User: The target is a DUF3052 domain-containing protein from Bacillales, possibly just one domain of it, and the binder is a 67-residue minibinder.

Target sequence: MSEQDTLKKLNFKDHGQPVLVLNAPQAYAETESAFKGHIHRHPETGIQYDFVQVFGSSNDEIQVLAHTASHHLLEDGLFWLCYPKKTSKLYKGSDCSRETVAGLLSEEGFEPVRQVAIDEDWSALRFRKVDHIKKMTRSFAVTEKGKARIGELND

Starting binder: MERDLARELRALRRGRFNRRAYRRFLRRLLRYMRRARRRGDRRREAKAYEYMEEFLEVQADAYRNHQ

Modelled complex:
């Protein structure tokens, strides 16, 4: 499969706009070649991004980078946190999992909404502000127990 | 420890692009933040985020001059 298939998985609509990609591993360079626009490795002054991708091999690393990157994200832009798979041989010492990464932006008001595989070493988890999700969750919960259960499962 | 991070940031700001030094600073910053979290020290945790923002600005400036 191709580098374009990875960008499709990330739901990226490429109009040549700059993207923010922090801390990417060397192996990601092939996928990065598919971006039409410039790849910024740090936030540029006066630029807000509709696509932000953060890599980290530990929960603390991801959280600190993601917190900073969140200030440069356009409203409801694509926000992906990438962490090592449990099966990765290159990142065996990582403390990351879907469960731990899912909670890293809770104080900033982000919920995980979708996970994809990037390659054999990396998973990506998309985040959205709770406000963009709450309406859909509330419209499906009709009982008090169902509402409470849905809220616990989404935490 | 906090004095060391501020001093190192100032040195990085004055210096040329140096990937190894940036990596070393990031490791120190993460260690500082982990310590603050274990102690429940919210002030120092907030400081770690401030250092990260400044560090990214330092890297941005250095990358522009590296080209």
């Amino acid at each position: 499969m191709s580098e374009q298939d990875t960008l499709k998985k990330l739901n990226f609509k490429d109009h040549g706009q700059p993207v923010l990609v922090l801390n990417a591993p060397q192996a990601y360079a092939e996928t990065e070649s598919a971006f039409k626009g410039h790849i910024h490795r740090h936030p540029e002054t006066g630029i807000q991004y509709d696509f932000v991708q953060v890599f980290g091999s530990s929960n603390d690393e991801i959280q600190v980078l993601a917190h900073t990157a969140s200030h440069h994200l356009l409203e409801d832009g694509l926000f992906w946190l990438c962490y090592p798979k449990k099966t990765s041989k290159l990142y065996k010492g990582s403390d990351c999992s879907r469960e731990t990464v899912a909670g890293l932006l809770s104080e900033e008001g982000f919920e995980p909404v979708r996970q994809v595989a990037i390659d054999e070493d990396w998973s990506a988890l998309r985040f959205r502000k709770v406000d963009h999700i709450k309406k859909m969750t509330r419209s499906f919960a009709v009982t008090e127990k169902g509402k409470a259960r849905i809220g616990e499962l989404n935490d | 420890m906090e004095r060391d991070l501020a001093r190192e940031l100032r040195a990085l700001r004055r210096g040329r692009f140096n990937r190894r030094a940036y990596r070393r600073f990031l490791r120190r910053l993460l260690r500082y933040m982990r310590r603050a979290r274990r102690r429940g020290d919210r002030r120092r945790e907030a400081k770690a985020y401030e250092y990260m923002e400044e560090f990214l600005e330092v890297q941005a400036d250095a990358y522009r001059n590296h080209q």

Which site are we discussing?

Advisor: The target's helical stretch from D60 to H72, nearby loops including N23 and R41 to P43, and helical E107 and E108. All structures and binding outcomes here are computed, not measured. The starting binder, our first working design, has no reliable placement on the target, so its contacts are unknown.

User: How does changing the binder's R to I at position 34, in helix 2, and E to K at 53, in helix 3, alter the interaction?

Advisor: The predicted interaction is diminished. This variant removes one charge and reverses another, but it too lacks a dependable pose, so no contacts explain the result.

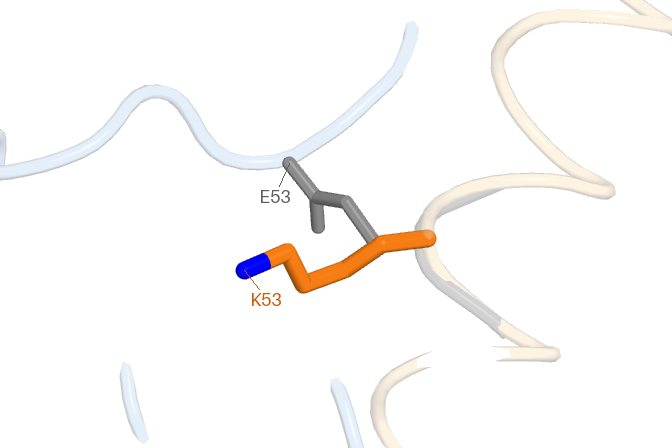
E to K at 53, with the old binder overlaid on the new pose and no target residue near enough to draw; close-ups show old side chains gray, new ones orange and target residues blue. Each close-up shows one of several predicted models, with close polar atoms joined by dashes; only those that persist from model to model count as bonds in the text.

User: What verdict would you give R to Y at 34 with A to D at 60, in helix 3? Neither has known contacts.

Advisor: Unfavourable; predicted binding goes down. The placement stays uncertain, and neither substitution can be singled out.

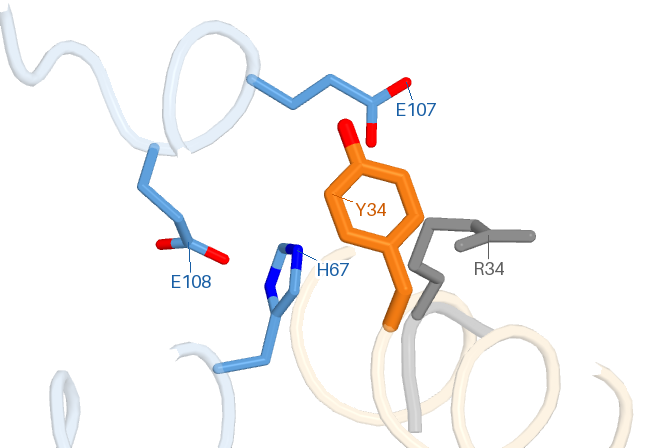
R to Y at 34, old binder overlaid on the new pose, with target H67, E107 and E108.

User: True or false: A to F at that same position 60, alone, weakens binding.

Advisor: True, it is predicted to become weaker. The added ring brings no trustworthy pose, leaving the cause unclear.

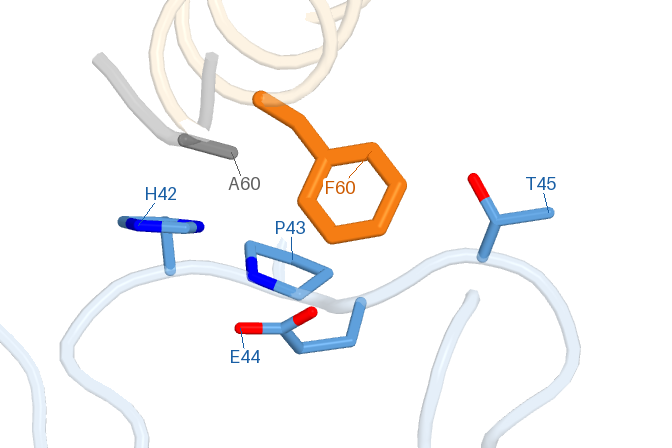
A to F at 60, with target H42, P43, E44 and T45.

User: Is M to L at 52, another helix 3 position without known partners, harmful or helpful?

Advisor: Helpful, by a large predicted margin. A credible pose emerges, with binder L52 against target V64 and L65. Leucine is shorter and less flexible than methionine, which may let the helix settle there. This becomes the working design.

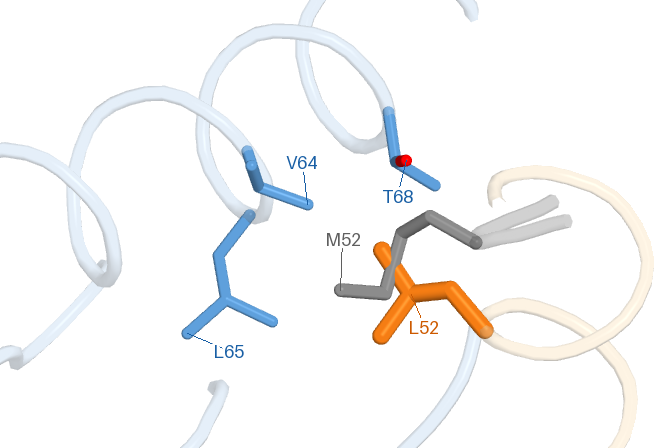
M to L at 52, with target V64, L65 and T68.

User: Binder R19, in helix 2, now touches target Q26, and L56, in helix 3, rests on target L22 and H42. What do R to T at 19 and L to Y at 56 do?

Advisor: The modelled interaction is greatly diminished, and the pose becomes unreliable. Tyrosine may crowd leucine's space, or threonine may lack arginine's reach. The working design stays.

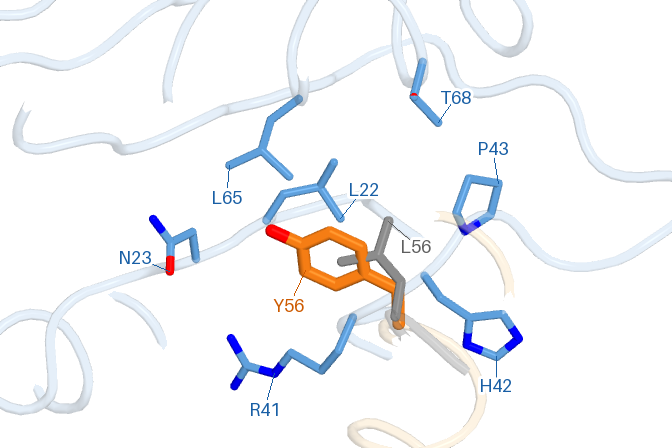
L to Y at 56, overlaid on the earlier pose, with target L22, N23, R41, H42, P43, L65 and T68.

User: In helix 3, binder Y49 touches target V64 and H67, while L52 touches V64 and L65. Your verdict on Y to L at 49 with L to S at 52?

Advisor: Strongly favourable; predicted binding goes up. The pose shifts: L49 meets target T68 and H71, and S52 hydrogen-bonds to T68. In helix 2, binder L26, L29 and L30 gain contacts with target L65, V64 and Q63 respectively, though some earlier contacts go. Smaller side chains plausibly let both helices reseat, but the credit belongs to the pair. Both substitutions enter the working design.

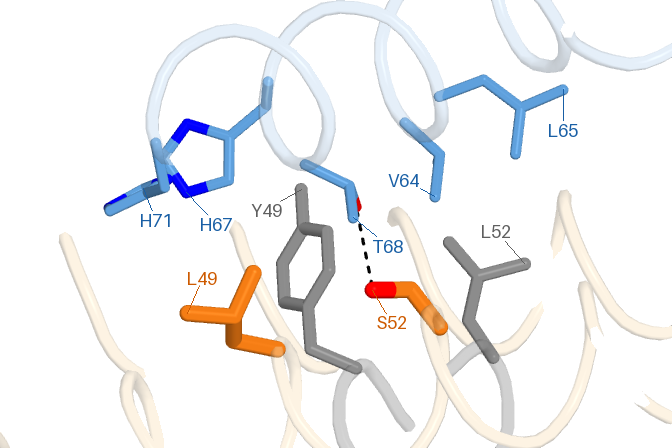
Y to L at 49 and L to S at 52, with target V64, L65, H67, T68 and H71.

User: Binder E53 hydrogen-bonds to target H72. True or false: E to D at 53 weakens binding.

Advisor: True, it becomes much weaker in the prediction. D53 only grazes target T68, and binder Q59 loses its hydrogen bond to target N23. Aspartate keeps the charge but is one carbon shorter, apparently too short to reach H72.

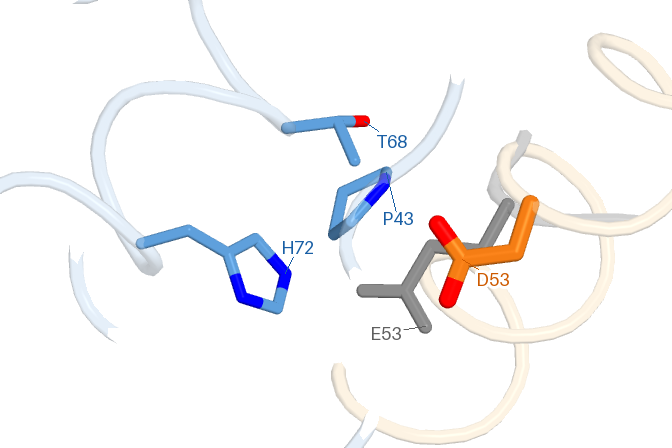
E to D at 53, with target P43, T68 and H72.

User: Binder L26 lies against target E61 and L65. Is L to P at 26 harmful or helpful?

Advisor: Very harmful to predicted binding. P26 touches target D60, E61 and V64 but misses L65, and helix 3 loses contacts with target H42. Proline lacks the backbone NH that a helix needs, so it probably distorts helix 2.

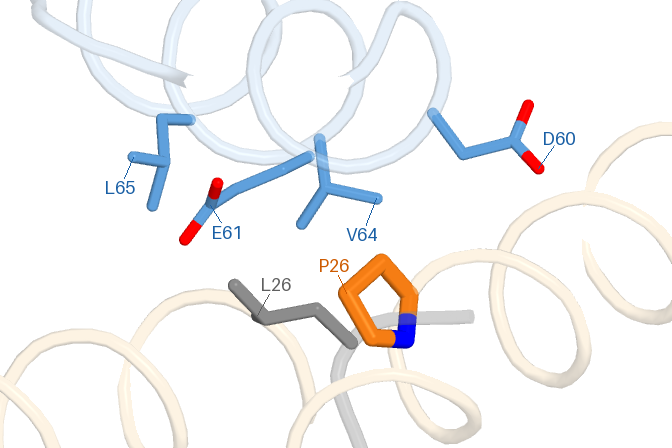
L to P at 26, with target D60, E61, V64 and L65.

User: Binder L29 touches target V64. R37, also in helix 2, hydrogen-bonds to target H67 and forms salt bridges with E107 and E108. How do L to M at 29 and R to Y at 37 alter things?

Advisor: They leave the predicted interaction about the same. M29 still meets V64, while Y37 lies against H67, E107 and E108 and hydrogen-bonds to the E107 backbone. Those contacts may offset the lost salt bridges. Neither substitution is kept.

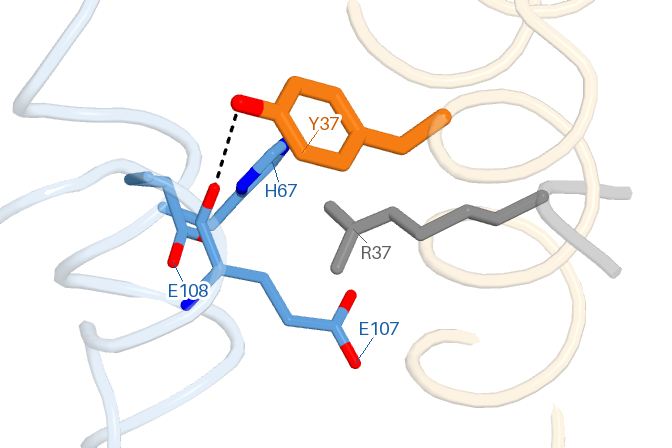
R to Y at 37, with target H67, E107 and E108.

User: Binder L30 sits against target D60, Q63 and V64, and binder A60 against target R41. Your verdict on L to M at 30 with A to Y at 60?

Advisor: Unfavourable; computed binding goes down. M30 keeps the same partners, and Y60 adds target H42. The contacts don't explain the decline, and touching more of the target is no guarantee of improvement.

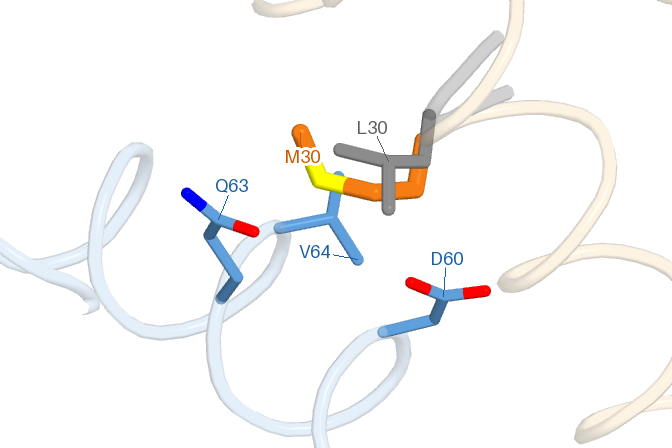
L to M at 30, with target D60, Q63 and V64.

User: From those same contacts at L30 and R37, true or false: L to I at 30 with R to K at 37 weakens binding.

Advisor: True, it is predicted to become far weaker. I30 retains only target D60, and K37 finds no lasting partner. Isoleucine branches next to the backbone and may fit poorly, while lysine lacks the broad, flat end that arginine and tyrosine offer. Either could be responsible.

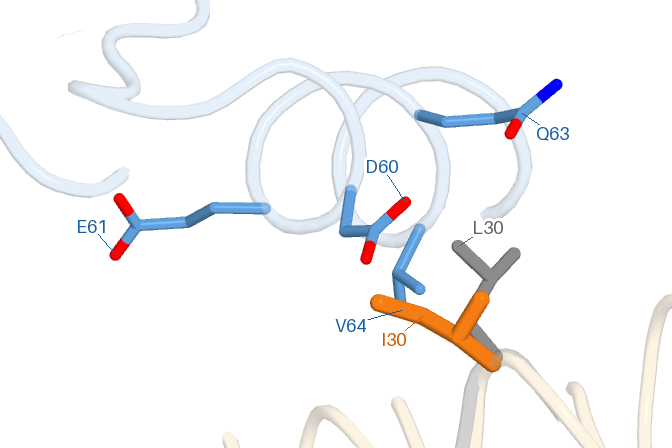
L to I at 30, with target D60, E61, Q63 and V64.

User: Binder A21, in helix 2, has no persistent target contact. Is A to L at 21 harmful or helpful?

Advisor: Harmful, according to the prediction. L21 makes no lasting contact either, while binder L26 trades target L65 for V64. Any effect seems indirect, and the working design is unchanged.

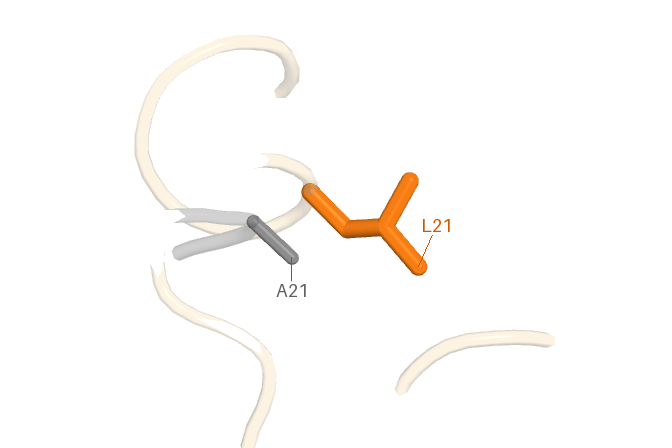
A to L at 21, with no target residue near enough to draw.

User: Binder E57, in helix 3, leans on target H42. How does E to M at 57 alter the interaction?

Advisor: It leaves the predicted interaction essentially unaltered. M57 touches H42 too, suggesting that this contact needs no negative charge. The working design keeps glutamate.

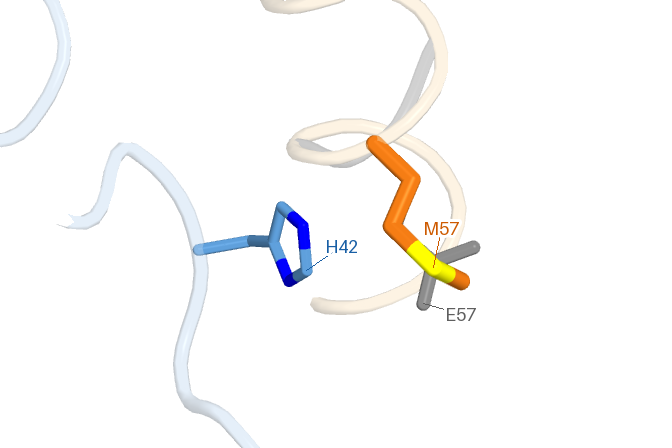
E to M at 57, with target H42.

User: Binder L56 nestles among target L22, H42 and L65, and nearby Q59 hydrogen-bonds to target N23. Your verdict on L to Y at 56 with Q to H at 59?

Advisor: Strongly unfavourable; predicted binding goes down and the pose is no longer dependable. Both variants with Y56 behave this way, which suggests the ring is too bulky, although each carries a second substitution.

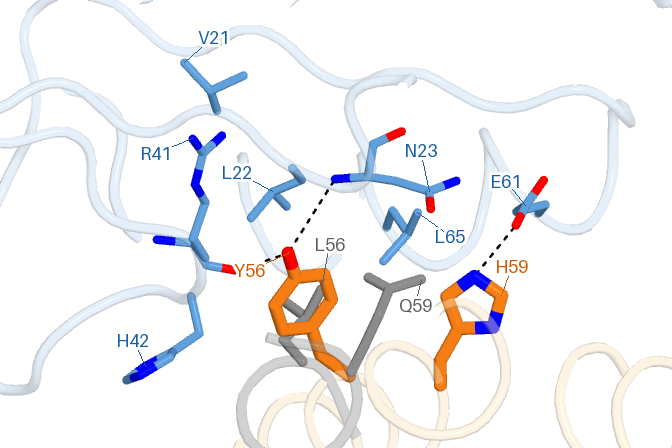
L to Y at 56 and Q to H at 59, with target V21, L22, N23, R41, H42, E61 and L65.

User: Binder R27, in helix 2, forms a salt bridge with target D60, and binder Y63, in helix 3, touches target Q26. True or false: R to K at 27 with Y to N at 63 weakens binding.

Advisor: True, it is expected to become weaker. K27 preserves the salt bridge, but N63 only brushes target N23, and binder L26, L29 and L56 each lose a partner. Losing the aromatic surface may matter, though this pair cannot establish that.

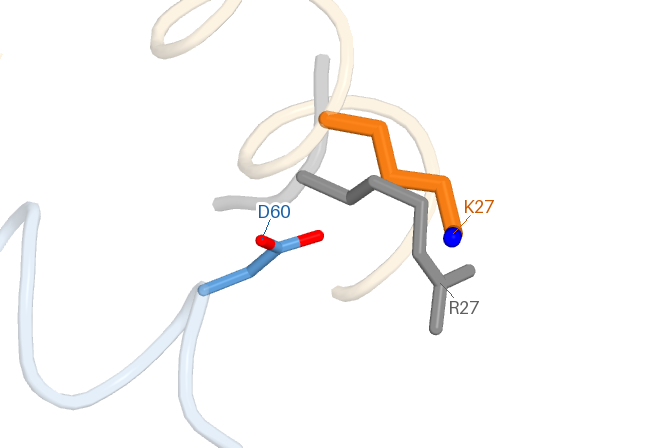
R to K at 27, with target D60.

User: Binder L49 touches target T68 and H71, and L56 touches L22, H42 and L65. Is L to N at 49 with L to E at 56 harmful or helpful?

Advisor: Very harmful in the prediction. The binder adopts a different pose, with N49 by target R114 and Q115, and E56 hydrogen-bonding to target N11 and forming salt bridges with R114 and R126. Replacing both leucines with polar residues probably removes the hydrophobic contacts that favor the earlier site.

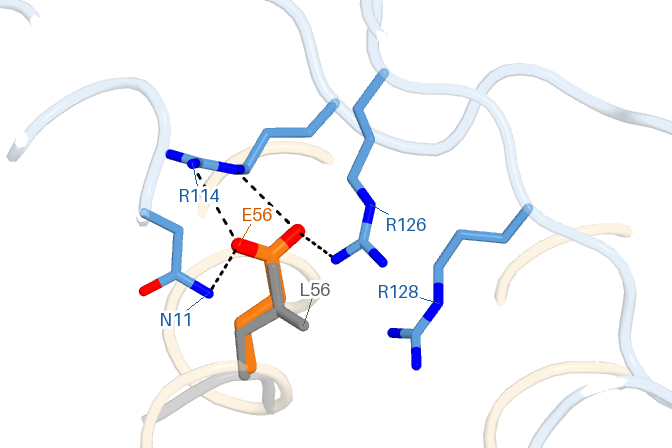
L to E at 56, old binder overlaid on the new pose, with target N11, R114, R126 and R128.

User: Binder A21 has no regular partner, and L30 touches target D60, Q63 and V64. How does A to L at 21 with L to A at 30 alter the interaction?

Advisor: The predicted interaction is enhanced. L21 still has no lasting contact, and A30 keeps D60 and V64. Binder M33 gains target Q63, L26 gains V64 and R27 packs against D60, although R37 loses its salt bridge to E107. Since L21 alone fares worse, the gain points to A30, at least alongside L21. Its small size may let helix 2 sit closer. Both substitutions are kept.

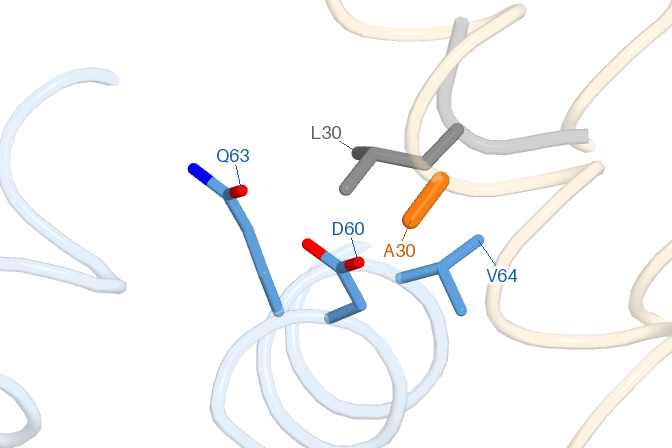
L to A at 30, with target D60, Q63 and V64.

User: Which design is best overall?

Advisor: That variant, with a confidently modelled interface and far better predicted binding than the start. It carries A to L at 21, L to A at 30, Y to L at 49 and, by way of leucine, M to S at 52.

Final binder: MERDLARELRALRRGRFNRRLYRRFLRRLARYMRRARRRGDRRREAKALEYSEEFLEVQADAYRNHQ

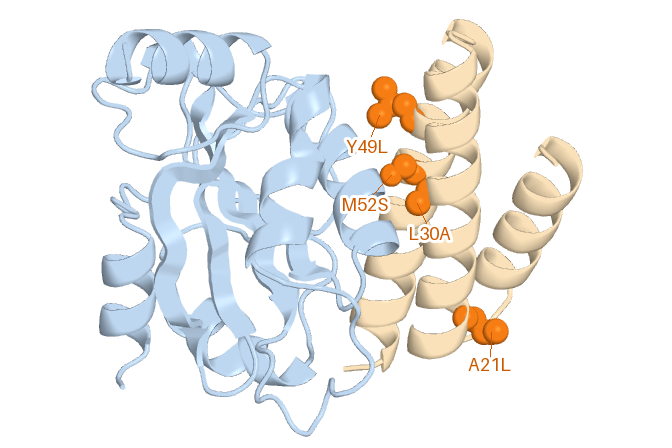
The whole final complex, target pale blue and binder pale orange, with side chains that differ from the start as orange spheres.

User: So what does this target want from a binder?

Advisor: The predictions favor two helices lying along the target's D60 to H72 stretch. In binder helix 2, nonpolar L26, L29 and M33 cover the area around target V64, with a small residue at 30. Binder R34 pairs with target D60, and R37 reaches H67 and E108, where tyrosine also seems tolerated.

In helix 3, they favor leucine at 49 against target T68 and H71, a small hydrogen-bonding serine at 52 for T68, glutamate's reach at 53 for H72, and leucine at 56 among L22, H42 and L65. Binder Q59 hydrogen-bonds to target N23, while position 57 accepts glutamate or methionine.

The clearest things to avoid are proline at 26 and aspartate at 53. On evidence from paired substitutions only, the predictions also discourage tyrosine or glutamate at 56, asparagine at 49 or 63, lysine at 37, and isoleucine or methionine at 30.